The target is a response regulator from Salinicoccus, possibly a single domain of it: MVERTEIHVVEPDEVFRRILIRTLEDGNDVEQLGVHGYSDGYDFMERYRYGEARCIYIINDILPKKNGIELVQHIRKTDIEGVIYFMTRSNTEEEMVYALNMGVDSYFIKPFNLKVFQARINRLVNRGENLWV

The starting binder is a nanobody, numbered sequentially along its chain: EVQLLESGGGEVQPGGSLRLSCAASGFTFSLSRLSWYRQAPGKQREWVSTIFVGSLIKYAESVKGRFTISRDNAKNTLYLQMSSLRAEDTAVYYCARRPVGGGGDYDGDGLVWGQGTLVTVKP

Predicted structure:
């Protein structure tokens, strides 16, 4: 019954992507959590595998080749229960409503505090199987 | 305090119809992703349908074409219209809410569940 959590980070900036992955892996059991990084929309489409694991997606809204909304649409074809966060510099009401209408669940507004980022994601990771069943 | 209360369950013959309701309070209903789940006796809880904030709606393959999810934001009520019911649809049906955050992020504990309403489809 205990399910592994898979986190997918789509961020074009290699240095920031590595920082995010490191932050998410810190203090977590690798048997319970996988963290995967992707440089752009095509990288995500090529390497992403939907399975039975609980998924959290952290996607930069602006991506080369495929934009963040296109990835959300792709994900929602198969993963309805997954949690999708956008990373964005925009905070306009119109952009937020649009993304929510497309299936995004929440945001991190850049620049954001890495400890707050870690804490918010860890709450989802650490909720355990009884929050899903 | 978040509360979800299902109603509308009952007994029905195969091929029949029921409409389930879920009265909600304690959160911003119009900005929430809302779902129906069901659990047959002795089985794990199973996802049925989700309605997102806007017009995006998804259904489990087993209920596509037979069930319709909808919401009334003015009444803070989620609905599930069930038709062409089959014996395998017998279950306790639950509405569920997943917390949604924005730039200021709101704390949530994952899916919040109602107490459920029993639907029985007699063979």
């Amino acid at each position: 019954m205990v399910e592994r959590t898979e986190i997918h980070v789509v961020e074009p900036d290699e240095v920031f992507r590595r920082i995010l992955i490191r932050t998410l892996e810190d203090g977590n059991d690798v048997e319970q959590l996988g963290v995967h990084g992707y440089s752009d929309g095509y990288d995500f489409m090529e390497r992403y595998r939907y399975g039975e694991a609980r998924c959290i997606y952290i996607i930069n809204d602006i991506l080369p080749k495929k934009n963040g909304i296109e990835l959300v649409q792709h994900i929602r074809k198969t993963d309805i229960e997954g949690v999708i966060y956008f990373m964005t510099r925009s905070n306009t009401e119109e952009e937020m409503v649009y993304a929510l209408n497309m299936g995004v669940d929440s945001y991190f507004i850049k620049p954001f505090n890495l400890k707050v980022f870690q804490a918010r994601i860890n709450r989802l990771v650490n909720r355990g199987e009884n929050l899903w069943v | 305090e978040v509360q979800l209360l299902e109603s509308g369950g009952g007994e029905v013959q195969p091929g029949g119809s029921l409409r389930l309701s879920c009265a909600a309070s304690g959160f911003t209903f119009s900005l929430s992703r809302l779902s129906w789940y069901r659990q047959a006796p002795g089985k794990q809880r199973e996802w049925v349908s989700t309605i997102f904030v806007g017009s995006l709606i998804k259904y489990a393959e087993s209920v596509k074409g037979r069930f319709t999810i909808s919401r009334d934001n003015a009444k803070n009520t989620l609905y599930l219209q069930m038709s062409s019911l089959r014996a395998e649809d017998t279950a306790v049906y639950y509405c569920a809410r997943r917390p949604v955050g924005g730039g200021g992020d709101y704390d949530g504990d994952g899916l919040v569940w109602g107490q459920g309403t029993l639907v029985t489809v007699k063979p």

At the starting site, the binder's framework and CDR2 cover target I80, and CDR2 also reaches target L100 and N101. R33 in CDR1 forms a salt bridge with target D105, while CDR3 runs along target D105 and S106 and meets R123. All structures and binding effects described here are computed by a structure prediction model, not measured in a laboratory. Each candidate is built on the template, the best design so far.

What does V53Y/L56W do in CDR2? Predicted affinity decreases sharply. In the template, V53 rests on target L100 and L56 only grazes the target. With both replacements, the model cannot place the binder reliably. Two large rings may crowd this loop, though neither is tested alone.

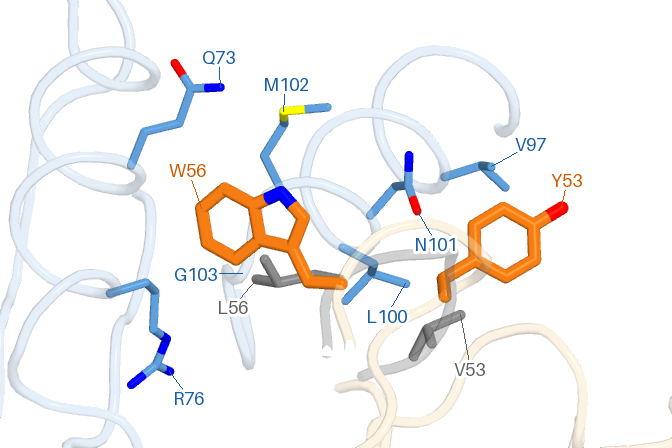
V53Y/L56W near target R76, L100 and N101, with old side chains in gray, new ones in orange and target residues in blue. In every panel, a dashed line is a polar contact in that particular model; the discussion ignores those that don't recur across predictions.

How does R33Y/F52L/R98Y fare? It scores far below the template, with no dependable bound arrangement. Binder R33 has supplied a salt bridge and hydrogen bonds to the target backbone, F52 has covered target R76, I80 and G103, and R98 has leaned on target V83. Any of these could matter.

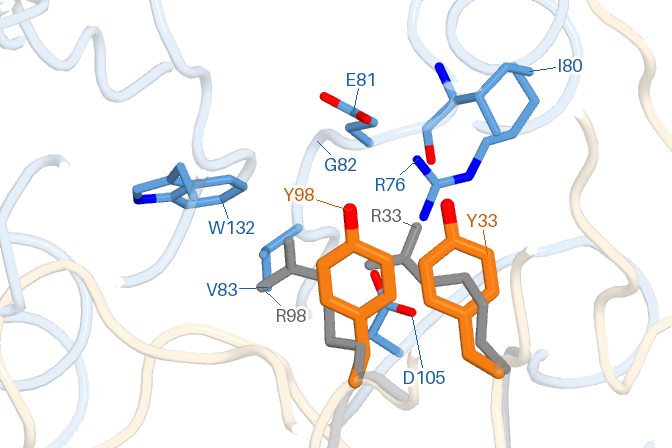
R33Y/R98Y laid onto the template's pose, near target I80, V83 and D105.

What follows from S55T/Y106Q? Predicted affinity increases greatly, and this candidate becomes the template. Binder S55 has no lasting contact, whereas T55 hydrogen-bonds to target N101 and packs against it, as threonine's hydroxyl and methyl allow. Neighboring V53 and G54 give up contacts. Binder position 106 makes no steady contact either way, so T55 is the likelier cause, although an indirect effect of Q106 remains possible.

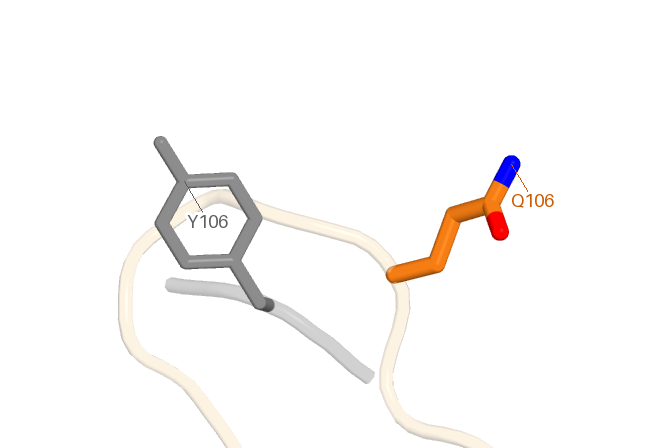
Y106Q, with no target residue close enough to draw.

Does L56N/K58L help or hurt? It is expected to hurt. Binder N56 exchanges leucine's packing on target R76 and G103 for hydrogen bonds with target N101, and position 58 moves from target I80 to R76. Meanwhile, binder R33 loses its bonds to the target backbone at E81 and G82, which may outweigh the gains.

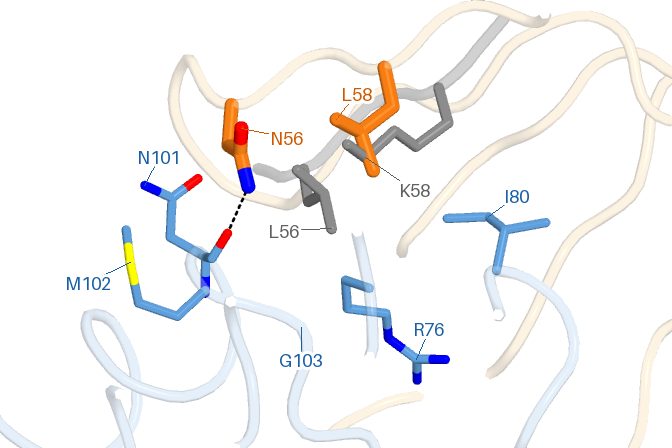
L56N/K58L beside target R76, I80 and N101.

What about G108W/D109G in CDR3? Predicted binding is essentially unchanged, and the template stays. The tryptophan lies against target R123 and takes over the backbone hydrogen bond to target R127 that binder D109 has provided. Gain and loss appear to balance.

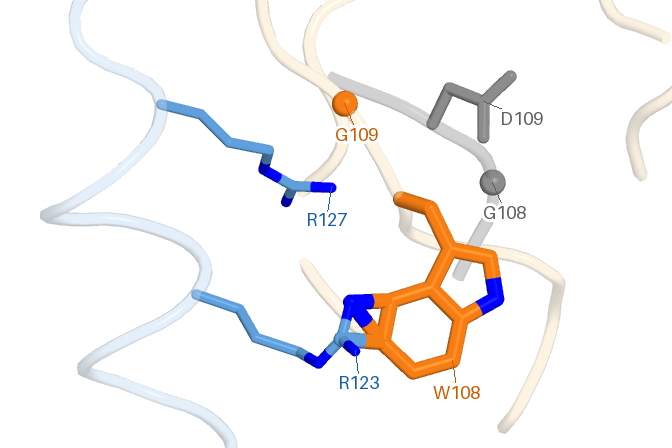
G108W/D109G beside target R123 and R127.

How does L56N/G108W/D109G compare? It is computed to be unfavorable. The binder shifts, setting W108 against target Y85, F108 and R120. Binder N56 bonds to the backbone of target N101, but F52 leaves target I80. Since the CDR3 pair alone is neutral, L56N appears costly in this setting.

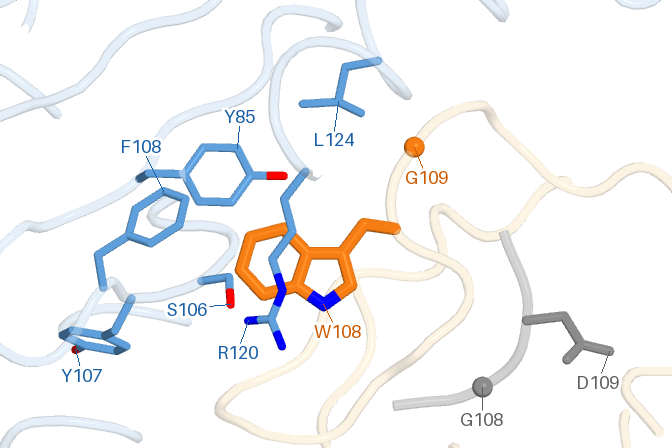
G108W/D109G near target Y85, F108 and R120, with the old binder laid onto the new pose.

What happens with L56N/G102P? Predicted binding is improved, and both replacements enter the template. Binder N56 packs against target N101 and forms hydrogen bonds with it, while P102 and L31 reach target L100 in a shifted pose. Binder Y37 also gains target V133. Proline may steady the glycine-rich CDR3. Given the earlier L56N results, either G102P carries the gain or the two work together.

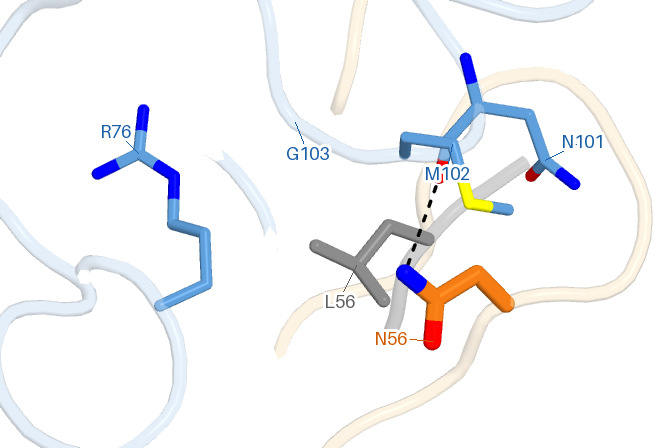
L56N among target R76, N101, M102 and G103.

What is the effect of F52H/G110Y? Predicted binding is greatly reduced, and no reliable complex emerges. Binder F52 has been lying on target N101 and G103, and G110 only brushing target R127. A more polar ring may suit the first spot poorly, or the loop may need glycine's flexibility at the second.

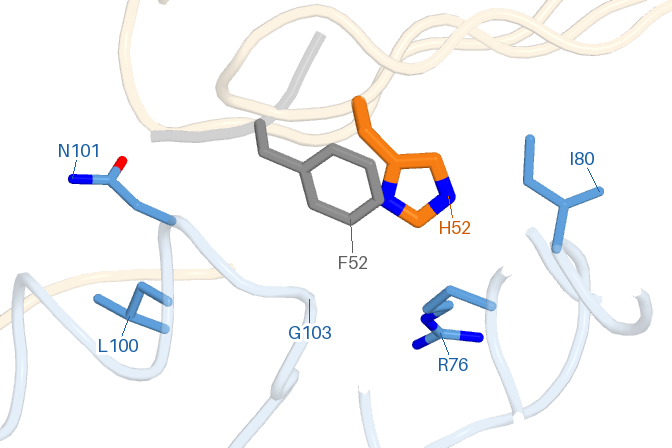
F52H near target I80, N101 and G103.

Where does N56Q/R98W land? It scores far below the template. Glutamine, one methylene longer, bonds to the backbone of target M102 and lets go of N101. Binder R98 by now pairs with target D105 and bonds to the target backbone at E81, G82 and V133, while tryptophan holds no steady contact. Two polar networks go at once, which plausibly explains the drop.

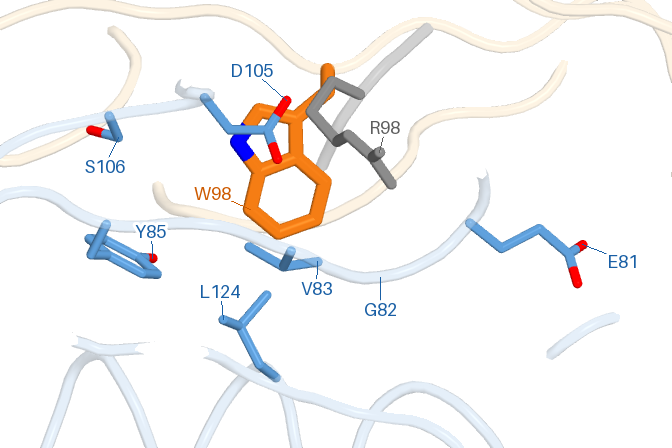
R98W near target E81, G82 and D105.

What comes of N56L/P99G? Predicted affinity decreases steeply. Restoring leucine removes that position's hydrogen bonds with target N101, and glycine gives up proline's packing on target L124, R127 and W132. The binder shifts and F52 regains target R76 and I80, apparently too little to compensate.

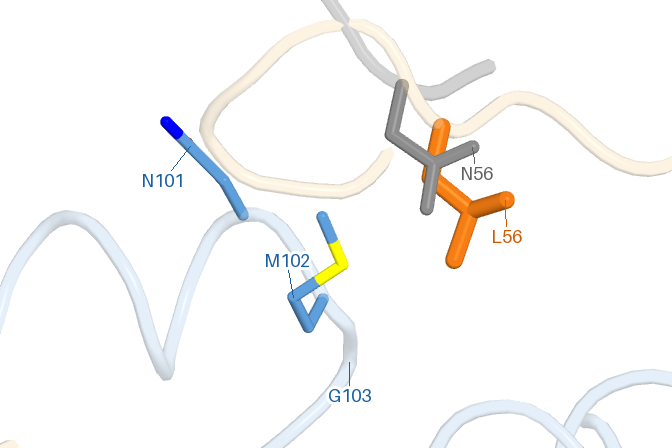
N56L beside target N101, M102 and G103.

How does the interface respond to P102K/D109I? The pair is computed to be strongly unfavorable. As the pose moves, binder position 102 switches from target L100 to M96. Isoleucine touches target R123 and L124 but cannot keep aspartate's salt bridge to R123. Both replacements make CDR3 more positive, probably a poor match for this arginine-rich surface.

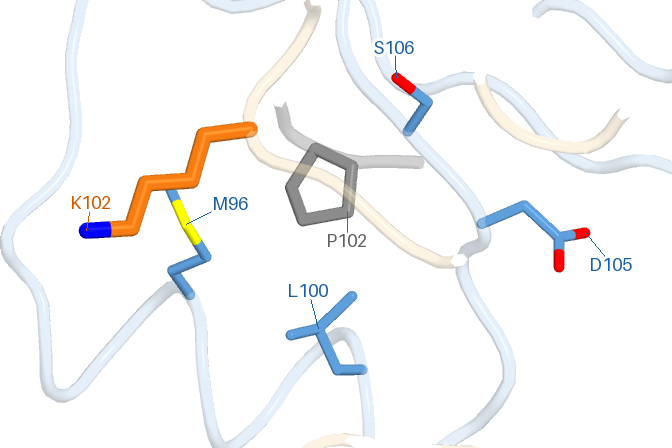
P102K near target M96 and L100.

What does K58L/G104A/G108W bring? Predicted affinity increases, and all three replacements are carried forward. In an altered pose, binder W108 settles against target V83, D105, S106 and L124, and binder G101 pairs backbone to backbone with target D105. L58 trades target I80 for R76, while A104 makes only glancing contact. The tryptophan's packing is the most visible gain, but it is not isolated, and earlier candidates containing it bring no improvement.

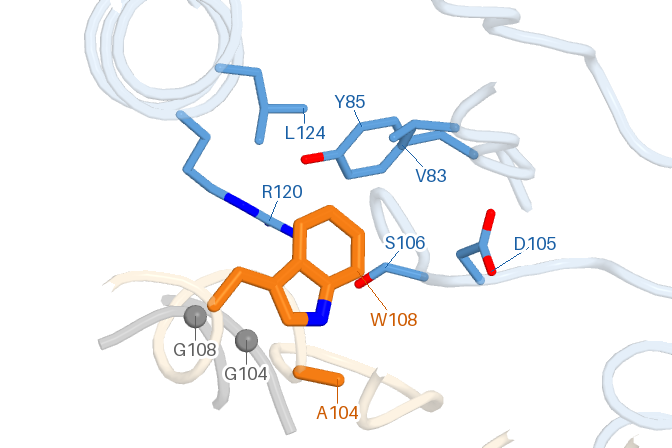
G104A/G108W near target V83, D105, S106 and L124.

Is F52T/G54S/R98Y favorable or unfavorable? It is computed to be highly unfavorable, leaving the binder's placement uncertain. In the template, F52 spans target I80, N101 and G103, the G54 backbone bonds to target N101, and R98 forms a salt bridge with target D105. The lost ring, the added side chain and the lost charge are all possible causes.

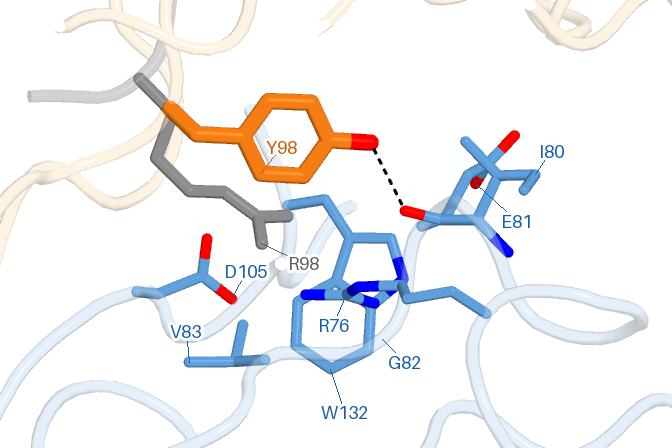
R98Y near target E81, G82 and D105.

What changes with R33K/V53L? Predicted binding is reduced. Lysine forms a salt bridge with target D105 but lacks arginine's bonds to the target backbone at I80 and V133, and binder T50 and A96 lose their packing on those same residues. Leucine still covers target L100, so the missing guanidinium group is the more evident suspect.

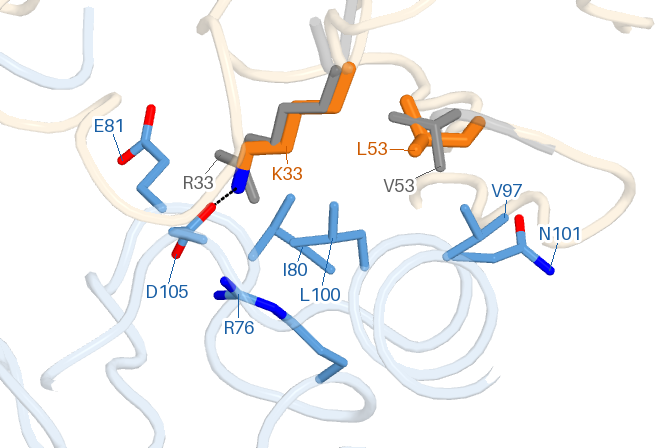
R33K/V53L near target I80, L100, N101 and D105.

How does R33F/G101R perform? It is expected to hurt considerably. Phenylalanine finds target L100 and G103, but its ring cannot donate arginine's hydrogen bonds. Binder R101 loses glycine's backbone bonds to target D105 and S106, suggesting that this close approach leaves little room for a long side chain.

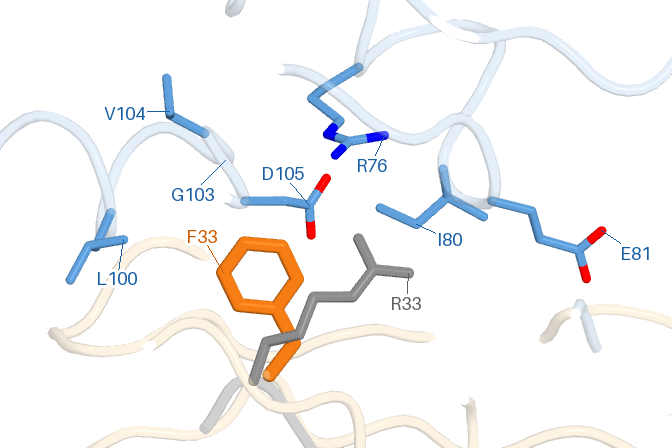
R33F near target I80, L100 and G103.

What results from R98K/P102I? It scores below the template. Lysine keeps the salt bridge to target D105 but drops the bonds to the target backbone at E81 and G82. Isoleucine retains proline's contacts with target M96 and Y107 and adds target I109. The pose shifts and binder R33 changes partners, so the cost could lie in disrupted hydrogen bonds or a looser loop.

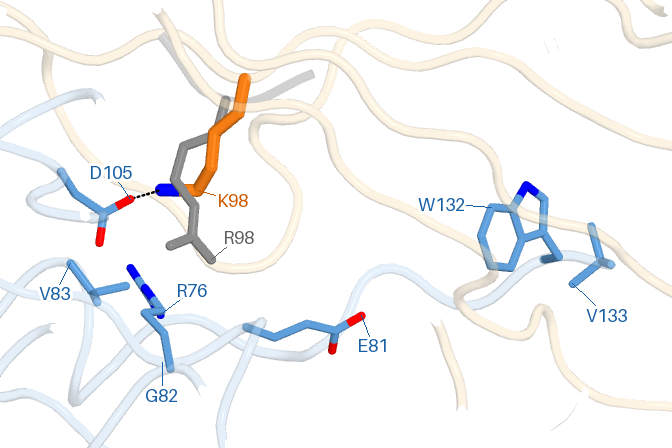
R98K near target E81, G82 and D105.

The best design carries S55T/L56N/K58L/G102P/G104A/Y106Q/G108W, and its predicted binding is far better than that of the start: EVQLLESGGGEVQPGGSLRLSCAASGFTFSLSRLSWYRQAPGKQREWVSTIFVGTNILYAESVKGRFTISRDNAKNTLYLQMSSLRAEDTAVYYCARRPVGPGADQDWDGLVWGQGTLVTVKP

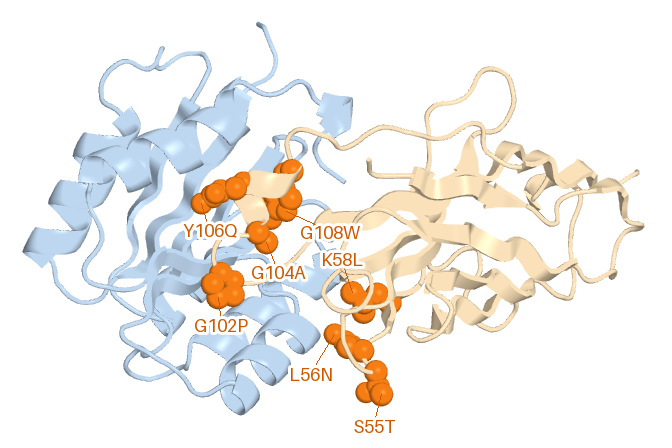
The final complex, with the target in pale blue, the binder in pale orange and the replaced side chains as orange spheres.

Against this target, the predictions favor arginine at binder positions 33 and 98, bonding to the target backbone around I80 to G82, with R98 also pairing with target D105. In CDR2 they favor aromatic F52 and a compact run of V53, G54, T55 and N56 that packs and hydrogen-bonds around target N101. Framework W47 and T50 cover target I80. In CDR3 they favor G101 for backbone pairing, P102 against target M96 and Y107, W108 against target V83 and L124, and acidic D105 and D109 facing target R120, R123 and R127.

The predictions disfavor bulky rings at binder 53 and 56, aromatics or even lysine in place of the two arginines, and a more positive CDR3. Because every candidate combines replacements, these preferences are inferences, and N56, L58 and W108 each appear in both improved and worsened candidates, so they are best judged together with the rest of the interface.